# Substitutions in an antibody against an LHH domain-containing protein

A tyrosine on a helix, with several leucines on nearby strands and loops, marks the site considered here on an LHH domain-containing protein from the Terrabacteria group. The binder was an antibody Fv. All structures and changes in binding below were predicted, and none was measured.

Target sequence: MGGRGTYALGKNVAQSYKTIDTICGVKVLEGIGDTKGLPVESHTSNAYIQLHADGKFKMYREYDADHYLIKEIAYHPEPKLAGNHLPILHIHEYNKDDFHNREPRLLTAAEYEKYKKFFKGL

Starting antibody: VH: QITLKESGPTLVKPTQTLTLTCSFSGFSLSTSDIFVGWIRQPPGKALEWLALINYKDDKLHTTSLKTRLTISKDTSKNQVVLTMTNMDPVDTATYYCARTIASWGLGILTIDIWGQGTTVTVSS VL: ELVLTQPPSVSAAPGQKVTISCSGSSSYKDLSFVSWYQQLPGTAPKLLIYDTNKRPSGIPDRFSGSKSGTSATLGITGLQTGDEADYYCGTIDNRKIEYVFGGGTELTVL

Here is the predicted structure of the unmutated complex.
């Protein structure tokens, strides 16, 4: 199976990102150069966080033992979900046997309690 | 003391448009987390959520009635208005105005203060 | 879509304990935070429990809430005749972003 991330782009995470902080044991990444977002695969860590320019939580990504993206939690407008342009905390789940992005939804109560430690500034 | 009061016609003919006004006091639509909205209850049946609005015109409507519902506000008068088109006898219900507190960024809604309701009968 | 199912009725004697369930559609894995509303005969609903297990000011601690997966539960201990009412659960549908009520449960205190 071909890679889908920084390795598919010919770069590893260290060449495309720098670690700028750690929140509850999870590295906070900032892209180097034109690199945007967070990696789609990770061979070195099972999760990463990205922050908005103002330091508030932007994105969390979680990867499985096979290094594929399985979960993304984001804080930004999602008109498909909310029907408006207000920032909203939402989650995408990815099937490792399927390439398409799942429809976004709100977090459940259990998910919020589990992940709220990462939601800096929220 | 926080209060919400519903006003409008109590009898509407089929196909007519219903307009209900909610007048509230003891709070204002002043922040994004404060909503005012509408719930209805047909006689002897369960509550049905309809719509809500905040001071910036952020709105939600129940999907099943979205094409029939319009919600608007007048912040200076502390009023919220619901309009429902093409009324039918199945729309006979008590209509409640209520305040909703939202942690919108978190997707949490709580309907914390309810008006007394107004009964609307749809009959020829 | 999300459907919240409640038993149509429950009953118990004064002083007893009762629980009222609220179950989400099987296609959902979990619910958002749940609220409970009390509707006394001939009156408007009143918020009883919010954020799944928190009580507004003025609600006695004999009312409690909990949630596990797609199921939420309202607990009432020390039942009083004044507790005879309809009880509704409610939550946001985390997929359609609209508020949903359960079908309601009529509590009778015998």
């Amino acid at each position: 199976m071909g890679g889908r991330g920084t390795y598919a782009l010919g770069k590893n995470v260290a060449q495309s990102y720098k670690t700028i902080d750690t929140i509850c044991g999870v590295k906070v990444l900032e892209g180097i150069g034109d690199t945007k977002g967070l990696p789609v695969e990770s061979h070195t860590s099972n999760a990463y966080i990205q922050l908005h320019a103002d330091g508030k939580f932007k994105m969390y990504r979680e990867y499985d033992a096979d290094h594929y993206l399985i979960k993304e939690i984001a804080y930004h407008p999602e008109p498909k979900l909310a029907g408006n342009h207000l920032p909203i905390l939402h989650i995408h789940e990815y099937n490792k046997d399927d390439f398409h992005n799942r429809e976004p939804r709100l977090l459940t109560a259990a998910e919020y309690e589990k992940y709220k430690k990462f939601f800096k500034g929220l | 003391q926080i209060t919400l009061k519903e006003s409008g016609p109590t009898l509407v003919k089929p196909t007519q448009t219903l307009t209900l006004t909610c007048s509230f006091s003891g709070f204002s639509l002043s922040t994004s987390d404060i909503f005012v909205g509408w719930i209805r209850q047909p006689p002897g049946k369960a509550l049905e959520w309809l719509a809500l609005i905040n001071y910036k015109d952020d709105k939600l409507h129940t999907t099943s009635l979205k094409t029939r519902l319009t919600i608007s506000k007048d912040t200076s008068k502390n009023q919220v208005v619901l309009t429902m088109t093409n009324m039918d006898p199945v729309d006979t219900a008590t209509y409640y105005c209520a305040r909703t507190i939202a942690s919108w960024g978190l997707g949490i809604l709580t309907i914390d203060i309810w008006g007394q309701g107004t009964t609307v009968t749809v009959s020829s | 879509e999300l459907v919240l199912t409640q038993p149509p009725s429950v009953s118990a004697a004064p002083g007893q304990k009762v629980t009222i369930s609220c179950s989400g559609s099987s296609s959902y894995k979990d619910l958002s935070f749940v609220s409970w509303y009390q509707q006394l005969p001939g009156t408007a609903p009143k918020l009883l429990i919010y954020d799944t297990n928190k009580r507004p000011s003025g609600i006695p601690d004999r009312f409690s809430g909990s949630k596990s997966g797609t199921s939420a539960t309202l607990g009432i201990t020390g039942l009083q005749t004044g507790d005879e009412a309809d009880y509704y659960c409610g939550t946001i549908d985390n997929r359609k972003i609209e508020y949903v009520f359960g079908g309601g449960t009529e509590l009778t205190v015998l």

Numbering runs sequentially along each chain. At the start, heavy-chain loops lay against target L86, I88, L89 and Y112, while light-chain loops met target L81, L106, T108, A109 and Y112. Each design was built on and compared with the reference, the best design up to that point.

## Design 1: heavy-chain W104F + light-chain D30N

This pair was computed to be unfavorable. Heavy-chain W104 had rested on target L86 and I88, and light-chain D30 had hydrogen-bonded to target T108. The variant could not be placed reliably, so either the smaller ring or the lost charge may have been responsible.

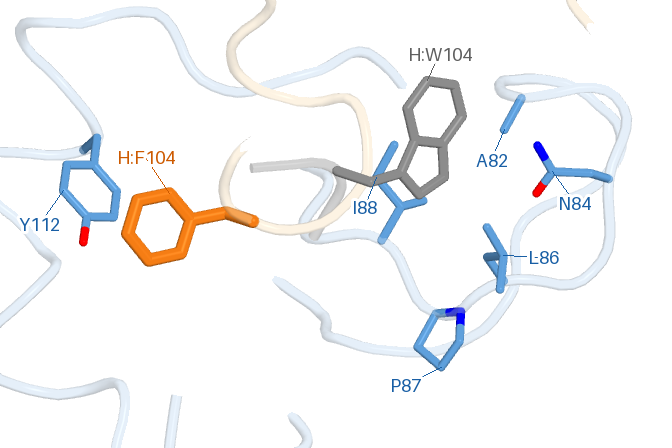
Heavy-chain W104F overlaid on the earlier pose near target L86 and I88, with the old side chain gray, the new one orange and target residues blue. Here and below, any dashes link polar atoms that lie close in one sampled model; the text counts only contacts that most of the models share.

## Design 2: light-chain R95S + I97M

These substitutions gave a predicted loss. Light-chain R95 had only grazed target L81 and R105, whereas light-chain I97 had packed against target L81 and L106. Flexible methionine may suit those leucines less well than branched isoleucine, but the pose was uncertain and serine could have contributed.

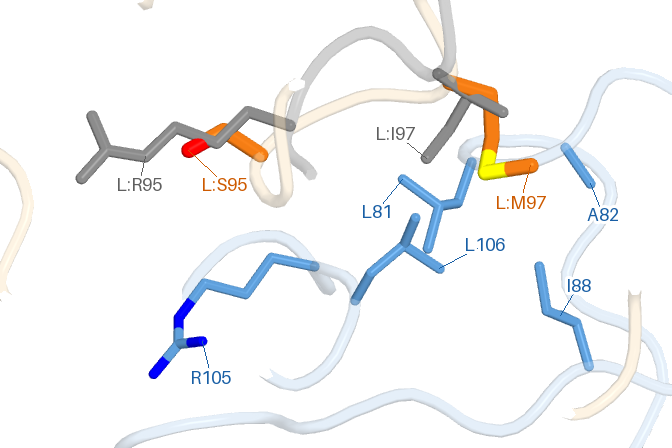
Light-chain R95S + I97M beside target L81, R105 and L106.

## Design 3: heavy-chain D58Y + light-chain I97Q

The variant was expected to be a weaker binder. A bulky ring replaced the aspartate beside target L86, and a polar amide replaced the isoleucine against target L81 and L106. Glutamine is generally a poor partner for leucines, though no dependable pose emerged to show which change mattered.

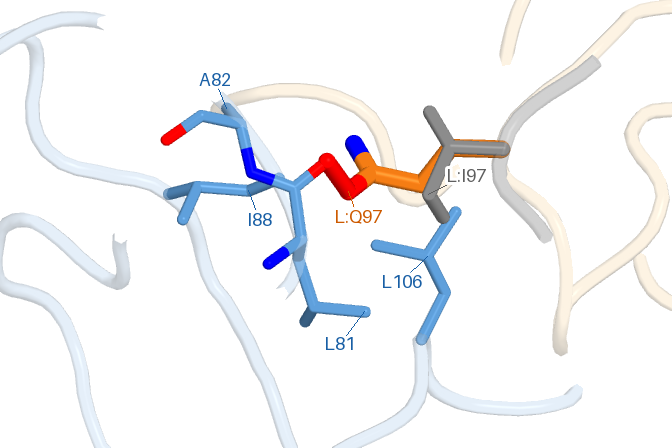
Light-chain I97Q near target L81 and L106.

## Design 4: light-chain D30W

Tryptophan here was computed to be unfavorable, leaving the starting antibody as the reference. The aspartate had both touched and hydrogen-bonded to target T108. The new contacts were unresolved, but a large indole probably could not reproduce that compact polar interaction.

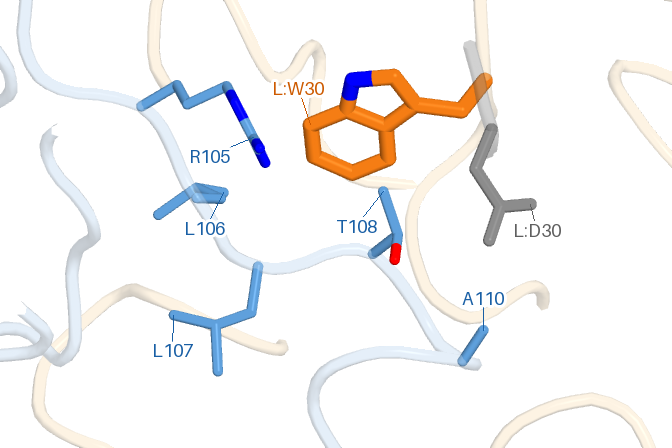
Light-chain D30W beside target T108 and A110.

## Design 5: heavy-chain L106M + G107V

The pair produced a predicted gain and became the reference. The pose shifted: heavy-chain L106 had leaned on target Y112, but the methionine lay against target L86 and I88. Where glycine had scarcely reached target L106, valine packed against target L89, L106 and L107.

Heavy-chain W104 also left target L86, meeting target Y112 and F119 and hydrogen-bonding to the tyrosine. Fuller coverage of the hydrophobic surface plausibly helped, although neither substitution can be credited alone.

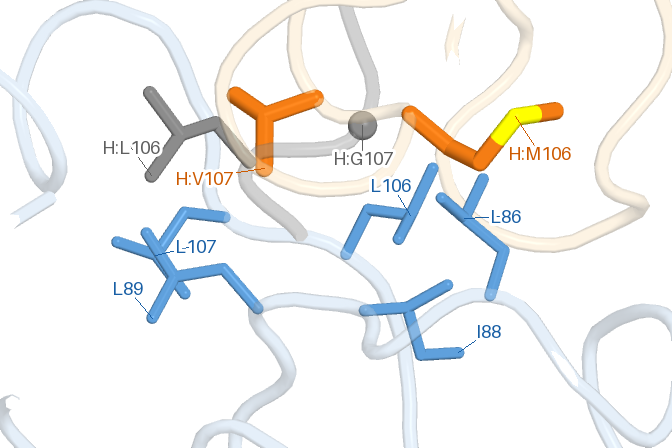
Heavy-chain L106M + G107V among target L86, I88, L89, L106 and L107, with the old binder overlaid on the new pose.

## Design 6: light-chain F33V + I92F

A large predicted loss followed these substitutions. Light-chain F33 had covered target A109, Y112 and E113, and light-chain I92 had touched target L106. Removing a ring may have uncovered the helix while adding one crowded the leucine, but there was no trustworthy pose to confirm either idea.

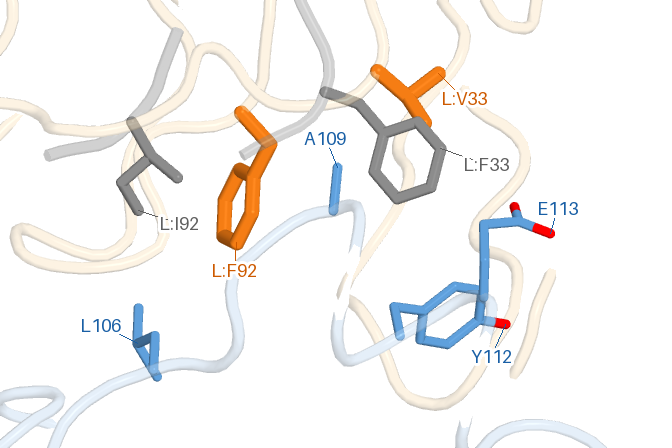
Light-chain F33V + I92F near target L106, A109, Y112 and E113.

## Design 7: heavy-chain D58Y + light-chain I97F

This combination was computed to be strongly unfavorable. Aromatic rings replaced the aspartate next to target L86 and the isoleucine against target L81 and L106. Either might have been too bulky, though the binding arrangement remained uncertain.

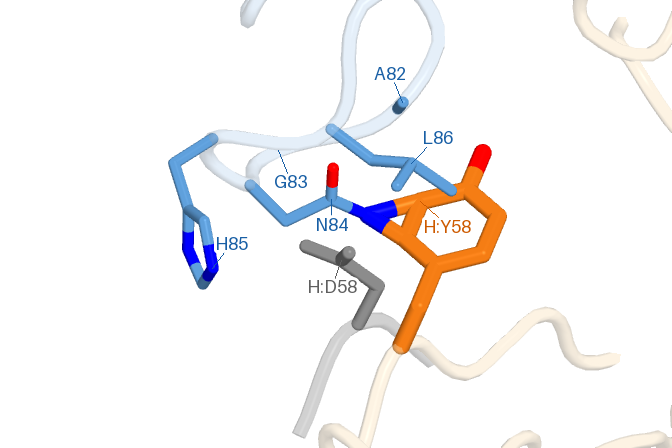
Heavy-chain D58Y beside the target loop from A82 to L86.

## Design 8: heavy-chain I108G

The glycine variant was expected to be a stronger binder and was carried forward. Neither residue made a lasting target contact. Elsewhere, heavy-chain W104 lost contact with target F119 and L122, and light-chain F33 with target E113. These changes do not explain the gain; glycine may have let the heavy-chain loop settle with less strain.

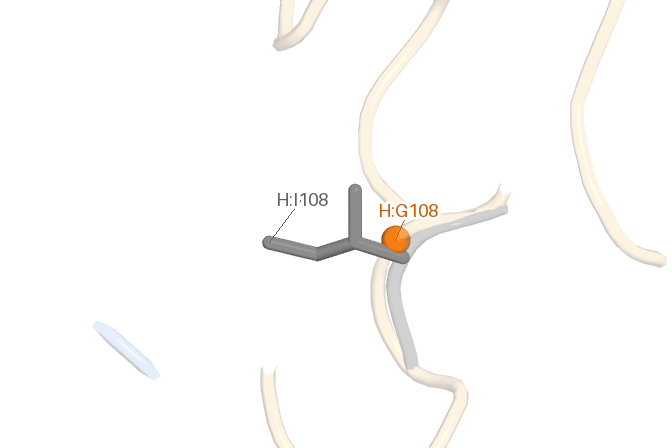
Heavy-chain I108G, with no target residue close enough to draw.

## Design 9: light-chain F33V

On its own, this substitution brought a predicted loss. Phenylalanine had packed against target A109 and Y112, whereas valine only brushed A109. The hydrogen bond from heavy-chain W104 to target Y112 also disappeared. Valine was apparently too short to cover this face of the helix.

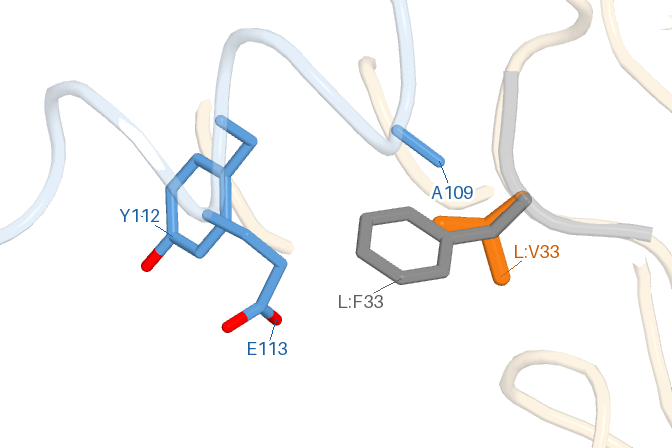
Light-chain F33V facing target A109, Y112 and E113.

## Design 10: heavy-chain W104G + light-chain I92V

Predicted binding was essentially unchanged, and the reference stayed. Glycine gave up the tryptophan's hydrogen bond and packing with target Y112, while light-chain V92 still touched target L106. Heavy-chain V107 traded target L89 for Y112, perhaps compensating for the missing ring.

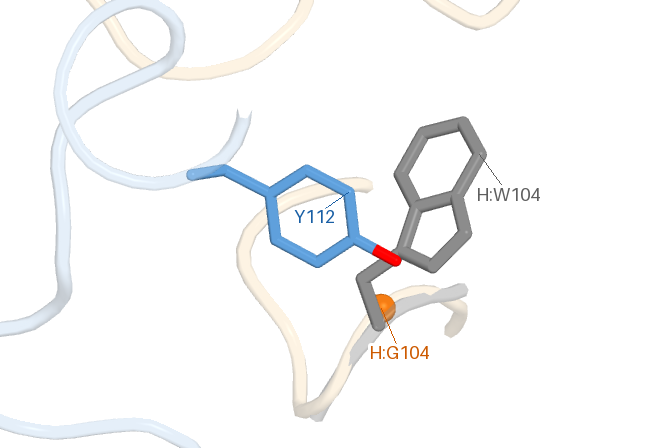
Heavy-chain W104G beside target Y112.

## Design 11: heavy-chain G105V

With valine here, the antibody was expected to be a much weaker binder. Glycine had formed a backbone-to-backbone hydrogen bond with target L89, but valine merely skimmed target L89 and Y112. Heavy-chain F35 and D58 also lost their packing against target L86 and H85, respectively. A side chain probably obstructed the close approach to the strand.

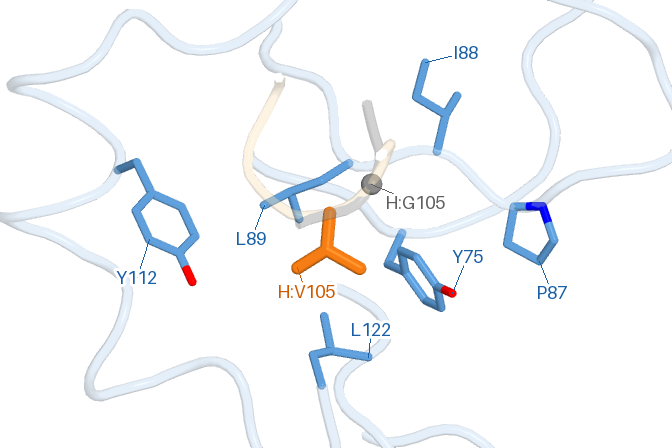
Heavy-chain G105V near target I88, L89 and Y112.

## Design 12: heavy-chain D58L

Leucine was computed to be highly unfavorable. In the current reference, the aspartate hydrogen-bonded to the target H85 side chain and to the backbone of target H85 and L86. Leucine instead lay against target A82, N84 and L86. Heavy-chain F35 and M106 lost target L86, and heavy-chain W104 lost its bond to target Y112. Nonpolar contact seemingly could not replace a carboxylate's hold on this loop.

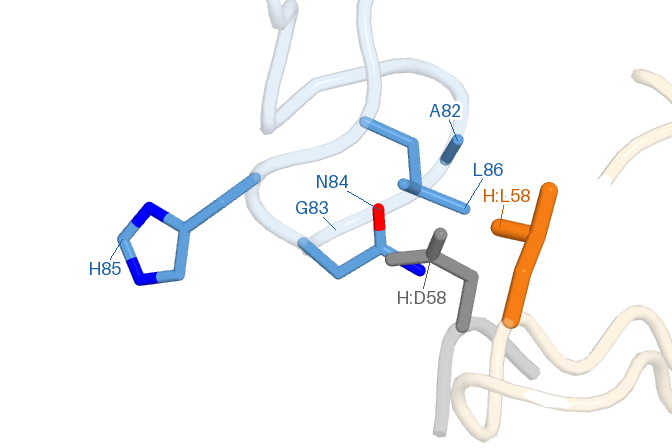
Heavy-chain D58L beside target A82, N84, H85 and L86.

## Design 13: heavy-chain W104I

This substitution was computed to be about neutral and was not kept. Isoleucine touched target L122 instead of Y112, heavy-chain V107 again picked up the tyrosine, and heavy-chain M106 left target L106. Together with design 10, this suggested that the tryptophan's hydrogen bond was dispensable.

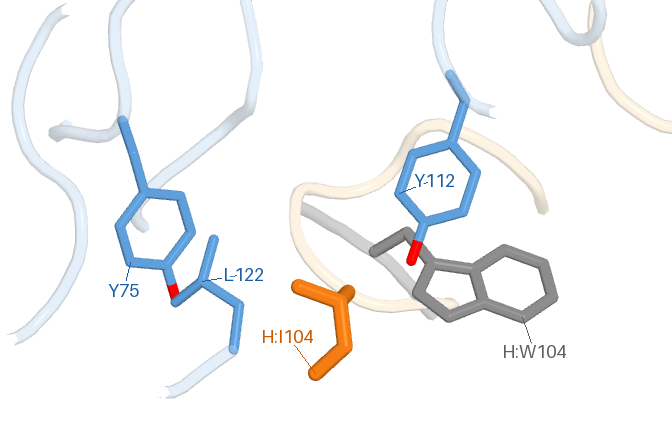
Heavy-chain W104I among target Y75, Y112 and L122.

## Design 14: light-chain S32I

The result was a large predicted loss. Serine had sat just within reach of target L107, T108 and A109, whereas isoleucine pressed against target L106. Heavy-chain M106 lost that same leucine, and hydrogen bonds from heavy-chain D58 and W104 to the target H85 and Y112 side chains vanished. The added bulk may have unsettled the wider interface.

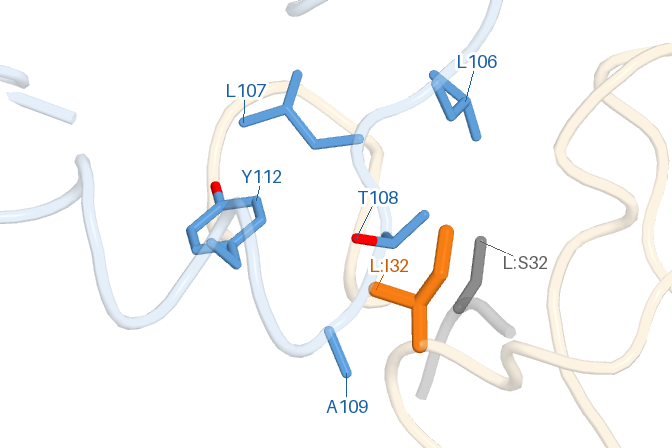
Light-chain S32I beside target L106, L107, T108 and A109.

## Design 15: heavy-chain G105E + light-chain S32T

This design was expected to bind far more weakly. Glutamate reached target Y75 but forfeited the backbone bond to target L89, while threonine kept serine's marginal contacts. Heavy-chain F35 lost target L86, and heavy-chain W104 its bond to target Y112. The parallel with design 11 pointed to replacing glycine, without excluding a cost from threonine.

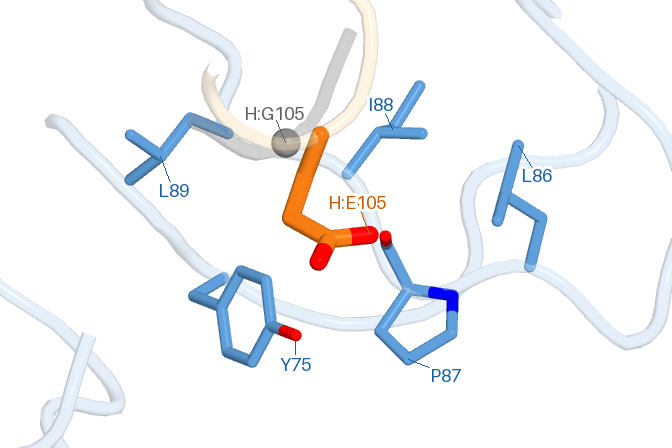
Heavy-chain G105E near target Y75 and L89.

## Design 16: heavy-chain N54M + W104H

Together these were computed to be favorable, giving a new reference. Methionine reached target L86, where asparagine had made no consistent contact, and histidine preserved the packing and hydrogen bond with target Y112. Heavy-chain M106 exchanged target L86 and L106 for A82, and light-chain R95 settled against target R105. The new hydrophobic contact at target L86 is a plausible cause, but neither substitution was tested alone.

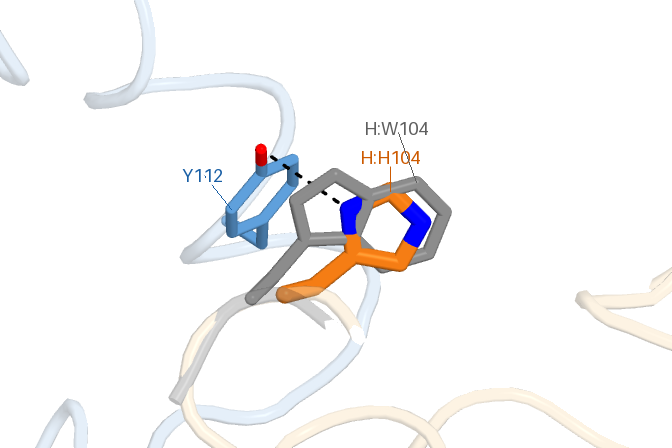
Heavy-chain W104H beside target Y112.

## Design 17: heavy-chain H104F + light-chain N94F

The pair made no clear difference to predicted binding and was not adopted. Heavy-chain F104 still touched target Y112 but could not hydrogen-bond to it. Light-chain F94 retained the packing and backbone bond with target L106 and added target R105 and T108, while light-chain R95 lost target R105. The effects may have cancelled, or each may have been small.

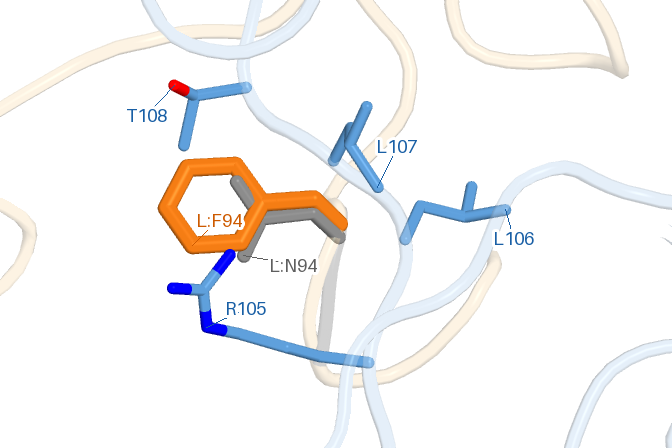
Light-chain N94F beside target R105, L106 and T108.

## The resulting antibody

Design 16 was the best overall and was expected to be a much stronger binder than the start. It carried heavy-chain N54M + W104H + L106M + G107V + I108G, with the light chain unchanged.

Final sequence: VH: QITLKESGPTLVKPTQTLTLTCSFSGFSLSTSDIFVGWIRQPPGKALEWLALIMYKDDKLHTTSLKTRLTISKDTSKNQVVLTMTNMDPVDTATYYCARTIASHGMVGLTIDIWGQGTTVTVSS VL: ELVLTQPPSVSAAPGQKVTISCSGSSSYKDLSFVSWYQQLPGTAPKLLIYDTNKRPSGIPDRFSGSKSGTSATLGITGLQTGDEADYYCGTIDNRKIEYVFGGGTELTVL

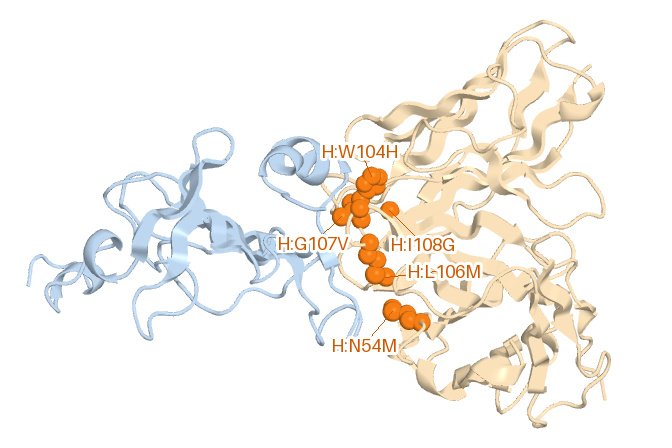
The whole final complex, with the target pale blue, the binder pale orange and side chains that differ from the start as orange spheres.

## What this target wants from a binder

The predictions favored hydrophobic coverage bordered by polar contacts. Heavy-chain F35 and M54 covered target L86, heavy-chain M106 met target A82 and I88, and heavy-chain V107 met target L107. Aromatic light-chain F33 lay on the target helix, while aliphatic light-chain I92 and I97 met target L106. Aspartate was preferred at heavy-chain 58, against the loop around target H85, and at light-chain 30, against target T108.

Small residues were favored too: glycine at heavy-chain 105 for its backbone bond to target L89, glycine at heavy-chain 108, and serine at light-chain 32. Heavy-chain 104 tolerated varied side chains. The modelled results argue against adding a side chain at heavy-chain 105, adding bulk at light-chain 32, shrinking light-chain F33, or exchanging either aspartate for a hydrophobic residue.